Refining a nanobody against a winged helix-turn-helix protein

The nanobody in this exercise covers a patch of strands, loops and a short stretch of helix on a winged helix-turn-helix domain-containing protein from Enterobacteriaceae. The surface mixes hydrophobic side chains with glutamates and exposed backbone. All structures and binding outcomes here are predictions, with no experimental measurements behind them.

Target sequence: AKKKKKKPLELRELVVRVKNLLWRIDLARPTPQNASENCYMFSGYCLNVMNHTLEHNGEAIKLTRAEYELLLAFVTNPGKVLHRERLLRMLSARRVETPDLRTIDVLVRRLRHKITPELLVTQHGEGYFLASEVY

Starting nanobody: QVQLQESGGGLVQAGGSLRLSCAASGSISSFNNLTWYRQAPGKQREWVATMLRSGTVYYASSVEGRFTLSRDNAKNTVYLQMNSLKPEDTAVYYCNLVRRKRSYWGQGTQVTVSS

Here is the predicted structure of the unmutated complex.
């Protein structure tokens, strides 16, 4: 290992990488916060509960009603493990057809294809949680 | 592009300790979450612990009280301190960092706990 060994270009590469990260942080910052319109912000996504849309940096992400309601359940309970039975009850209360617990697992899989999958964490035998702060 | 390298795995007897490290090629203070996963042979990948940007940490029930997730932002490194190790903890451990739409994975480090 040559941790102390530095090529002449390593510092320049690091500077470029740092600048790119800082630029991405600035671009991801949601300049217009729609908190008064019940927007939930998490990990660069914006879930607008007034018009039921999901966006990331202005790019719309199409959600079915079932997917929207599932994501809403997560963003209103950040960091809490939501058992499949509780998710089923929450979606049923919103009049989403959820005939059994496997419907929850299917919906989570569908959401993972639409947002960064590692934001929805499976706690085996217990349920799921959203691994993000929500603003 | 961020690259991740796990280290610190090895062979340890039950009841022993190991500290895993995940070194990032860039700043980790801007990431939305920092997660360790593990995967035993023939099993699905299992969530172990997550730290949010705020520093709040969540643990799987199987490791809570035994594992501690921490970070050193100055060194761009995430740590998983594993105490009271059990044979059931044997797995390849993976570091994952999430920033917005991007998810970054290391290549994994093997942990083997003998009885």
């Amino acid at each position: 290992a040559k941790k102390k060994k530095k090529k002449p270009l390593e510092l320049r590469e690091l500077v470029v990488r740092v600048k790119n990260l800082l630029w991405r942080i600035d671009l991801a910052r949601p300049t217009p916060q729609n908190a008064s319109e019940n927007c939930y912000m998490f990990s660069g996504y914006c879930l607008n509960v007034m018009n039921h849309t999901l966006e990331h940096n202005g790019e719309a992400i199409k959600l079915t009603r079932a997917e929207y309601e599932l994501l809403l359940a997560f963003v209103t309970n950040p960091g809490k493990v939501l058992h499949r039975e509780r998710l089923l009850r929450m979606l049923s209360a919103r009049r989403v057809e959820t005939p059994d617990l496997r419907t929850i697992d299917v919906l989570v899989r569908r959401l993972r294809h639409k947002i960064t999958p590692e934001l929805l964490v499976t706690q085996h035998g217990e349920g799921y949680f959203l691994a993000s702060e929500v603003y | 592009q961020v690259q991740l390298q796990e280290s610190g795995g090895g062979l340890v007897q039950a009841g022993g300790s190991l500290r895993l490290s995940c070194a990032a090629s860039g700043s980790i203070s801007s990431f939305n979450n920092l997660t360790w996963y593990r995967q035993a042979p023939g099993k699905q990948r299992e969530w172990v612990a997550t730290m949010l940007r705020s520093g709040t940490v969540y643990y799987a029930s199987s490791v809570e009280g035994r594992f501690t997730l921490s970070r050193d932002n100055a060194k761009n490194t995430v740590y998983l301190q594993m105490n009271s190790l059990k044979p059931e903890d044997t797995a390849v451990y993976y570091c994952n960092l999430v920033r917005r739409k991007r998810s970054y994975w290391g290549q994994g480090t093997q942990v083997t706990v003998s009885s």

Residues are numbered sequentially along each chain, not by an antibody scheme. In the starting model, the binder's CDR3 loop meets target His56, Thr116, Glu118 and Leu119, while CDR2 lies along Ala131 to Glu133. CDR1 reaches target Ser43 and Ala131, and the binder's framework covers Val121, Gln123 and Phe129. Each round makes one or two substitutions in the running best, initially this starting design, and keeps them only if predicted binding improves.

Round 1 makes Val98Ser in CDR3, after which the complex shows greatly impaired predicted binding. The valine rests against target Thr116 and Leu119, whereas the serine variant cannot be placed reliably on the target. Serine is smaller and polar, so the likely cost is lost hydrophobic contact. Valine stays.

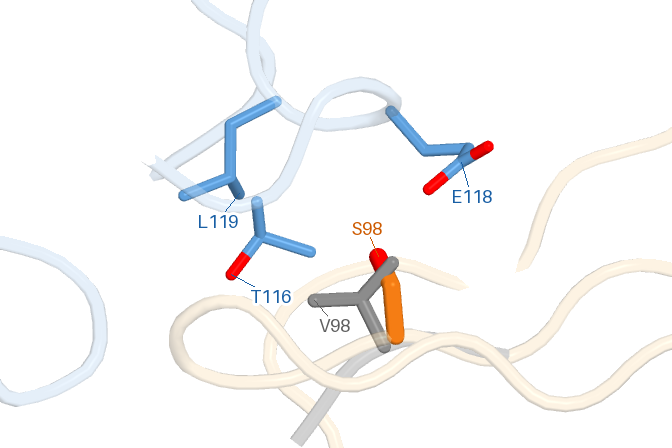
Val98Ser is overlaid on the earlier design's pose, with the old side chain in gray, the new one in orange, and target Thr116, Glu118 and Leu119 in blue. Throughout, dashed lines are the polar contacts of just the one model drawn; the text follows the consensus of the predictions, so the two can differ.

Round 2 tries Thr50Ser in CDR2. Of the two designs, the running best is predicted to be the better binder by far. Thr50 only grazes target Phe129 and Ala131, yet removing its methyl group leaves no dependable model of the complex. Such light contact hardly explains the loss, though the branched threonine may help hold its strand in shape.

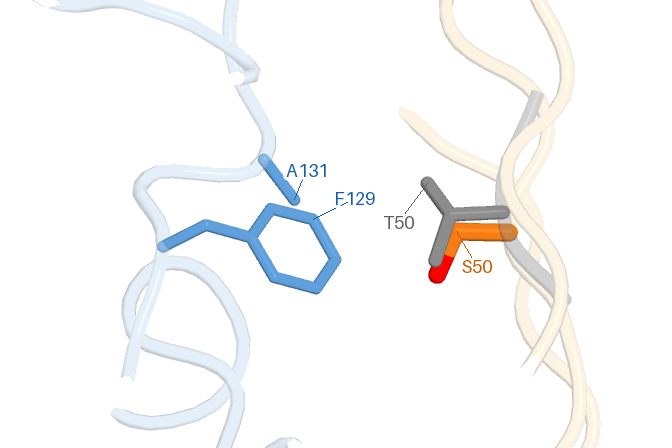
Thr50Ser is shown with target Phe129 and Ala131.

Round 3 evaluates Tyr104Trp in CDR3. This variant is predicted to bind more weakly than the running best. Tyr104 has no consistent contact with the target, and the tryptophan variant's placement is uncertain, so the contacts offer no explanation. The larger ring might disturb the binder's own loop.

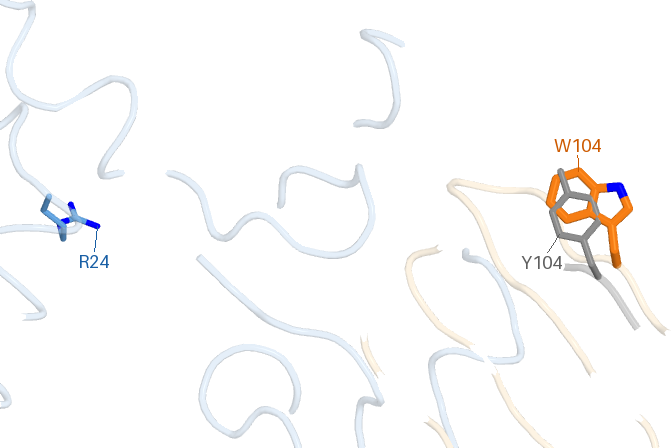
Tyr104Trp is shown with target Arg24.

In round 4, Leu52Asn in CDR2 appears to impair modelled binding severely. The leucine lies across target Ala131, Ser132 and Glu133, and with asparagine no convincing arrangement emerges. Because the two side chains are broadly similar in size, the result suggests that leucine's nonpolar surface matters here.

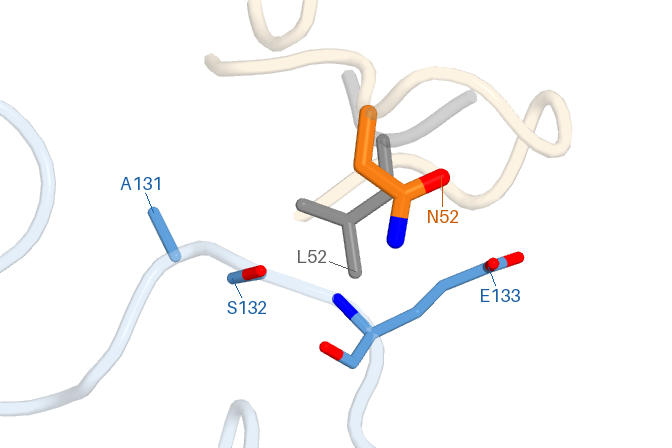
Leu52Asn is shown with target Ala131, Ser132 and Glu133.

Round 5 pairs Ser54Tyr in CDR2 with Arg100Leu in CDR3. In terms of predicted binding, this is neither a gain nor a loss. Tyr54 keeps the backbone hydrogen bond to target Glu133 but trades serine's side-chain bond for packing against Glu133 and Tyr135. Leu100 loses the backbone hydrogen bond to target Thr116 and only brushes that residue and Ser43, and the binder shifts on the surface. Gains and losses may cancel, and neither substitution is kept.

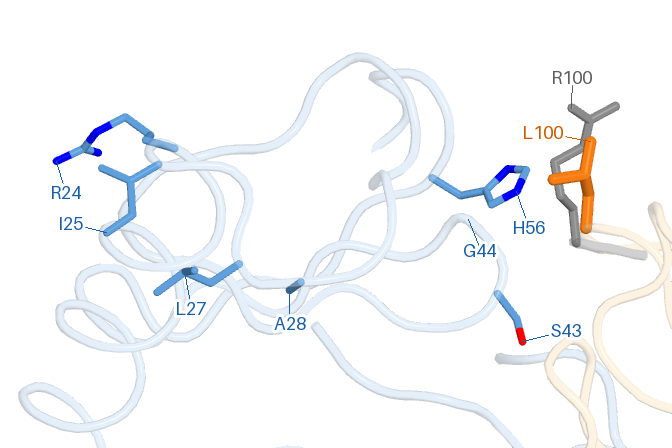
Arg100Leu is shown with target residues including Arg24, Ser43, Gly44 and His56.

Following Leu52Arg in round 6, the complex shows much poorer predicted binding. Leucine's contacts with target Ala131 to Glu133 give way to an unresolved interface. Arginine could in principle pair with Glu133, but a nearby opposite charge does not guarantee a salt bridge. As with asparagine, losing a compact hydrophobic side chain is the probable cost.

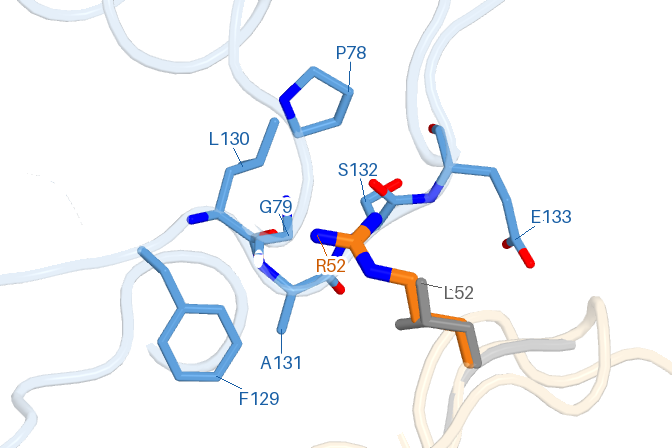
Leu52Arg is overlaid on the earlier pose, with target residues including Gly79, Phe129, Ala131 and Glu133.

Round 7 sets Ser103Arg in CDR3 against the running best, and the prediction strongly prefers the running best. Ser103 forms a hydrogen bond with target Glu118, while the arginine variant has no trustworthy placement. A short hydroxyl already reaches this glutamate, so the much longer arginine may simply not fit.

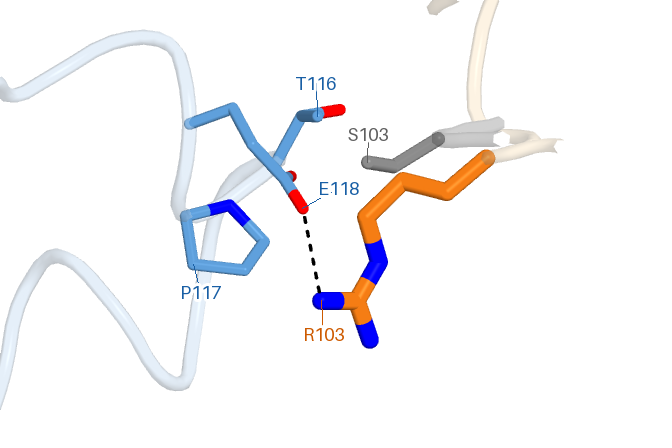
Ser103Arg is shown with target Thr116, Pro117 and Glu118.

Round 8 evaluates Ser30Asn in CDR1. This variant is predicted to bind more strongly than the running best. Neither serine nor asparagine holds a lasting contact with the target, so the gain has no direct explanation at the interface, although an effect on loop shape is possible. Asn30 is carried forward in the new running best.

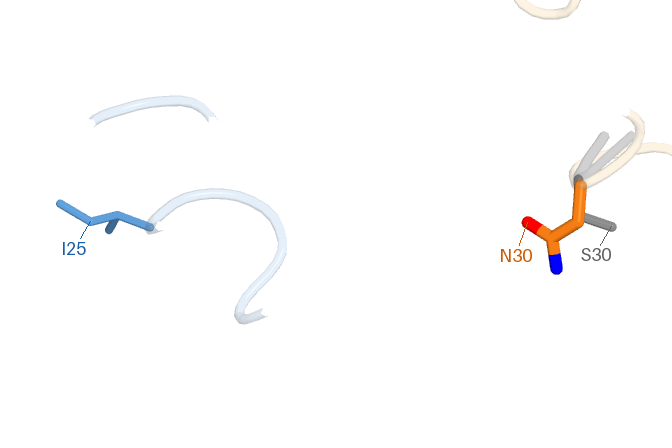
Ser30Asn is shown with target Ile25.

In round 9, Asn96Thr and Ser103Asp together appear to weaken predicted binding greatly. Both original CDR3 residues meet target Glu118, Asn96 by packing and Ser103 by a hydrogen bond, and the variant finds no secure position. Aspartate would put a negative charge beside the glutamate, which makes repulsion plausible, but the threonine could also be responsible. Both are discarded.

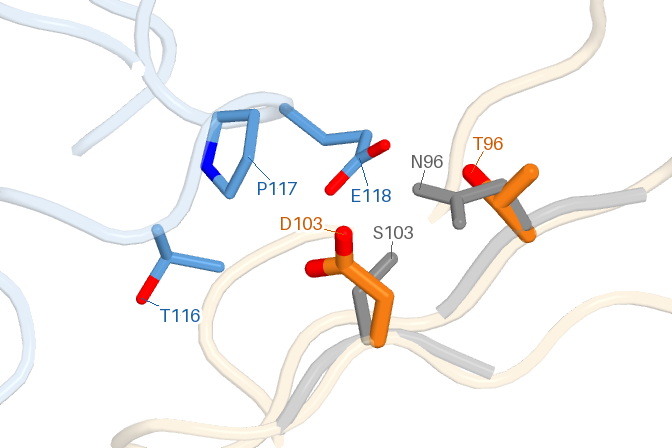
Asn96Thr and Ser103Asp are overlaid on the earlier pose, with target Thr116, Pro117 and Glu118.

Round 10 makes Arg100Ser, which in terms of predicted binding is an improvement over the running best. Serine preserves the backbone hydrogen bond to target Thr116 and adds a side-chain bond to His56. The new bond need not be the cause, since removing a long, charged side chain may itself let the loop settle more easily. Ser100 joins Asn30 in the running best.

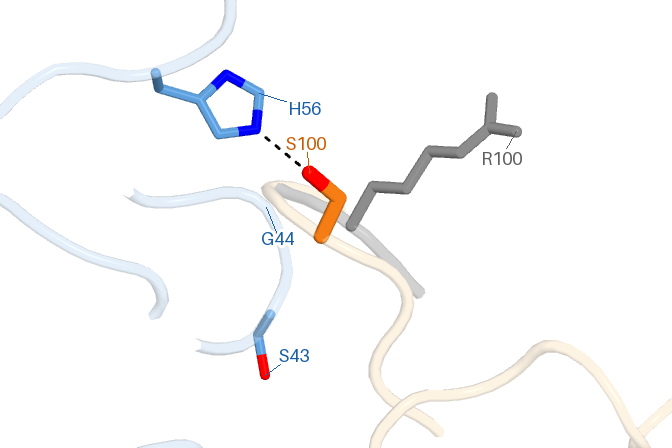
Arg100Ser is shown with target Ser43, Gly44 and His56.

Following Asn32Thr and Leu52Gly in round 11, the complex shows sharply impaired computed binding. Asn32 in CDR1 sits against target Ser43 and Leu52 covers Ala131 to Glu133, but the variant's contacts cannot be assigned with confidence. Stripping away the leucine side chain fits the earlier losses at that position, although this pair does not separate the two effects.

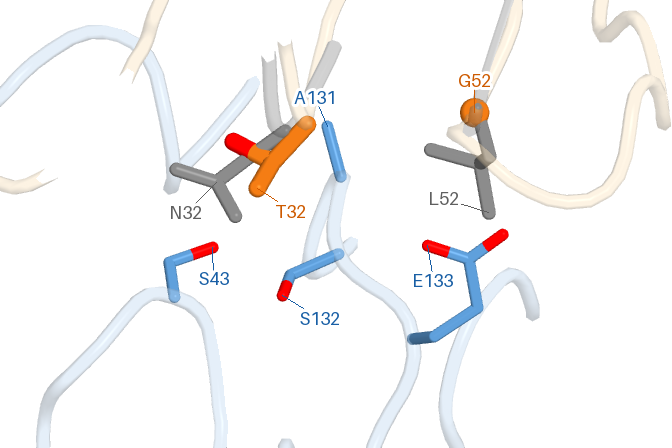
Asn32Thr and Leu52Gly are overlaid on the earlier pose, with target Ser43, Ala131, Ser132 and Glu133.

Round 12 compares Ser100Gly with the running best, and neither is clearly the better predicted binder. Glycine gives up the hydrogen bond to target His56 while retaining the backbone bond to Thr116. The His56 bond therefore looks dispensable, and the gain in round 10 more likely comes from shedding arginine for something small. The running best keeps serine.

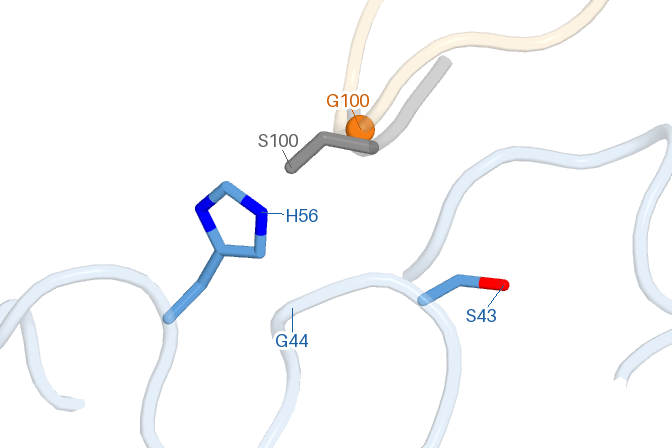
Ser100Gly is shown with target Ser43, Gly44 and His56.

Round 13 evaluates Asn32Asp together with Ser100Gly. This variant is predicted to bind more strongly than the running best. Asp32 rests against target Ser43 just as asparagine does, and Gly100 again keeps only the backbone bond to Thr116. Since Ser100Gly alone makes little difference, the gain points to Asp32, at least alongside glycine. Its negative charge may suit the surroundings, but the contacts do not show why. Both substitutions are carried forward.

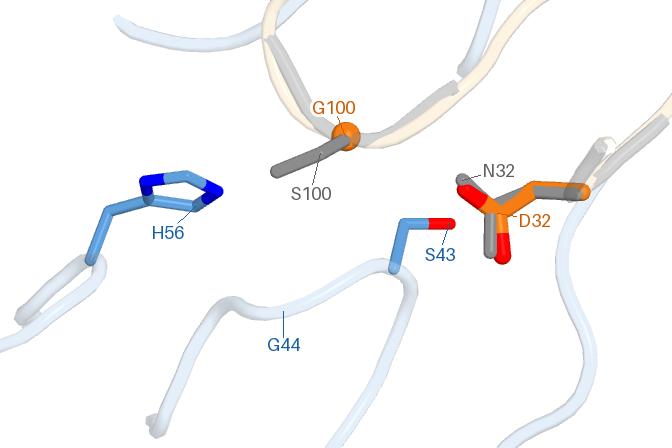
Asn32Asp and Ser100Gly are shown with target Ser43, Gly44 and His56.

In round 14, Tyr59Thr in CDR2 appears to have no appreciable effect on predicted binding. The tyrosine only skims target Gln123, and threonine makes no persistent contact. The ring seems to contribute little, and the running best is unchanged.

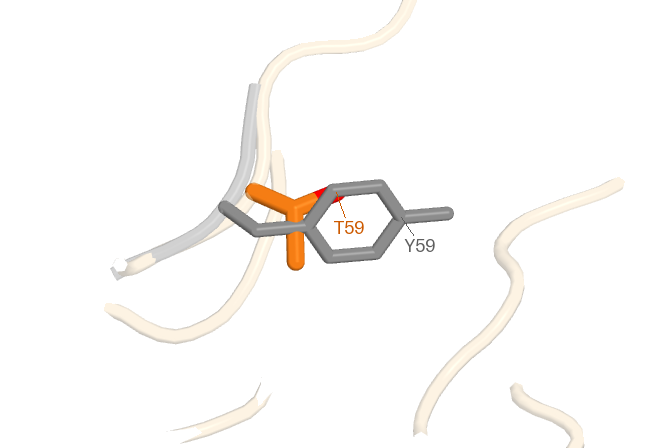
Tyr59Thr is shown with no target residue close enough to draw.

Round 15 combines Asp32Glu and Asn33Phe in CDR1, a large step backward in predicted binding. In the running best, Asp32 touches target Ser43 and Asn33 forms a hydrogen bond with the backbone of Ala131. The variant yields no reliable complex. Phenylalanine's bulky side chain cannot make that bond, and glutamate carries its charge farther out than aspartate, so either could contribute.

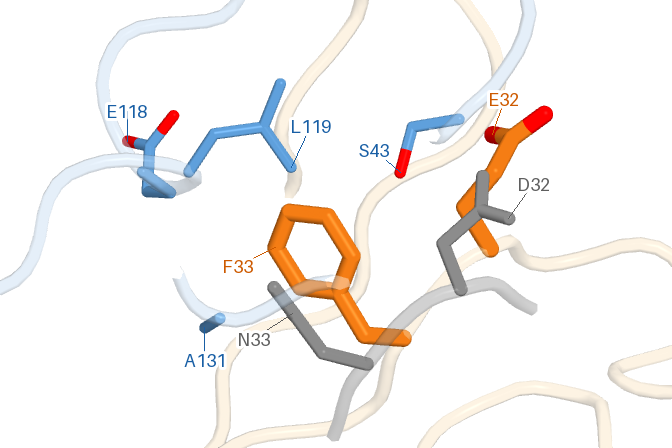
Asp32Glu and Asn33Phe are shown with target Ser43, Glu118, Leu119 and Ala131.

Following Tyr58His in round 16, the complex shows essentially unchanged predicted binding. At this CDR2 position, both residues lie against target Gly79 and Phe129. Histidine's smaller flat ring apparently does the same job, but without a gain the tyrosine stays.

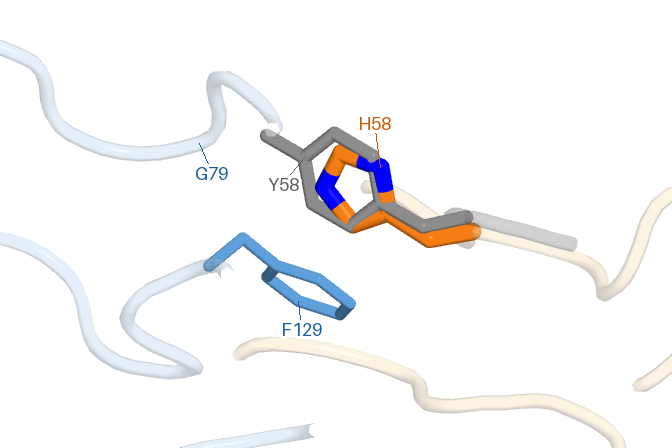
Tyr58His is shown with target Gly79 and Phe129.

Round 17 sets Tyr59Gly against the running best, and neither emerges as the stronger predicted binder. Glycine, like tyrosine, has only a glancing contact with target Gln123. Together with the threonine result, this suggests that the interface does not depend on this side chain. The substitution is not kept.

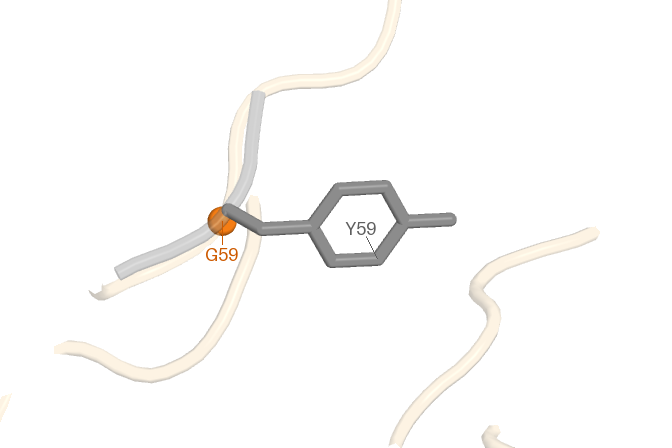
Tyr59Gly is shown with no target residue near enough to include.

Round 18 evaluates Thr50Leu with Leu52Asp. This variant is predicted to bind far more weakly than the running best. Thr50 now lightly touches target Val121 and Ala131, and Leu52 still covers Ala131 to Glu133, but the variant has no well-defined placement. Aspartate would remove hydrophobic contact and bring a like charge near Glu133, while leucine at position 50 might crowd its neighbours. Their shares of the loss cannot be separated.

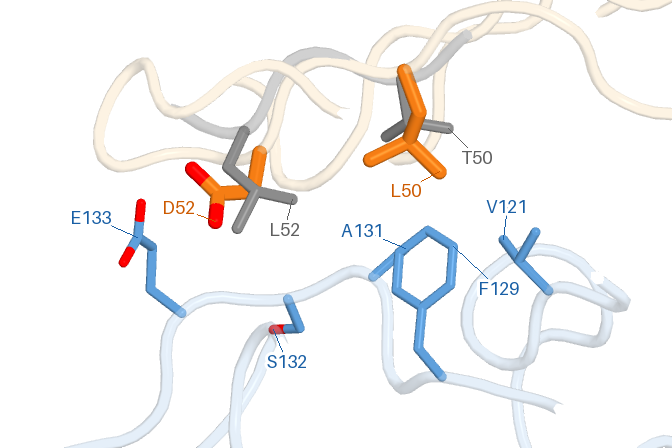
Thr50Leu and Leu52Asp are overlaid on the earlier pose, with target Val121, Phe129, Ala131, Ser132 and Glu133.

The best design overall is the one from round 13, which differs from the start by Ser30Asn, Asn32Asp and Arg100Gly. It is predicted to bind far better than the starting nanobody, and its interface is modelled with confidence.

Final nanobody: QVQLQESGGGLVQAGGSLRLSCAASGSISNFDNLTWYRQAPGKQREWVATMLRSGTVYYASSVEGRFTLSRDNAKNTVYLQMNSLKPEDTAVYYCNLVRGKRSYWGQGTQVTVSS

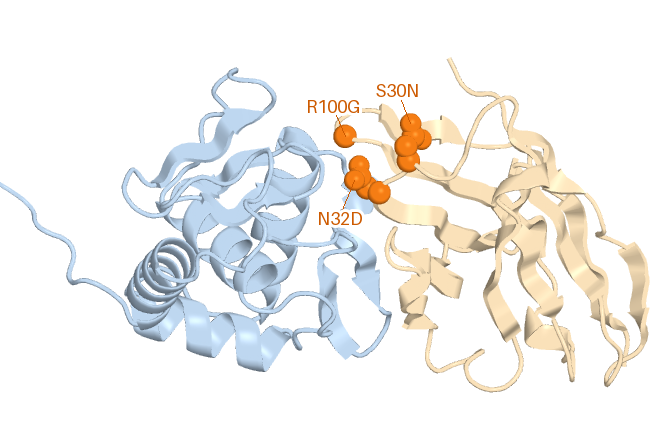
The whole final complex is shown with the target in pale blue, the binder in pale orange, and the side chains that differ from the start as orange spheres.

Against this target, the predictions favor hydrophobic side chains at binder positions 52 and 98, with leucine over target Ala131 to Glu133 and valine against Thr116 and Leu119. They also favor keeping Thr50, despite its light contact, and a small hydrogen-bond donor at position 103 facing target Glu118.

The rest of the modelled interface is less directly tested. Binder Asn33 and Ser54 form hydrogen bonds with target Ala131 and Glu133, respectively, and Asn96 meets Glu118, but these positions change only in paired substitutions. Binder Trp47 on target Val121, Gln123 and Phe129, Lys101 on His56, and Trp105 on Glu118 are never varied.

For stronger predicted binding, the preferred choices are asparagine at binder position 30, aspartate at 32, and serine or glycine at 100, with the backbone bond to target Thr116 intact. Position 58 accepts either a tyrosine or a histidine ring, and position 59 tolerates much smaller residues. The predictions argue against polar or charged replacements for Leu52, serine at 50 or 98, tryptophan at 104, and adding arginine merely because a target glutamate lies nearby.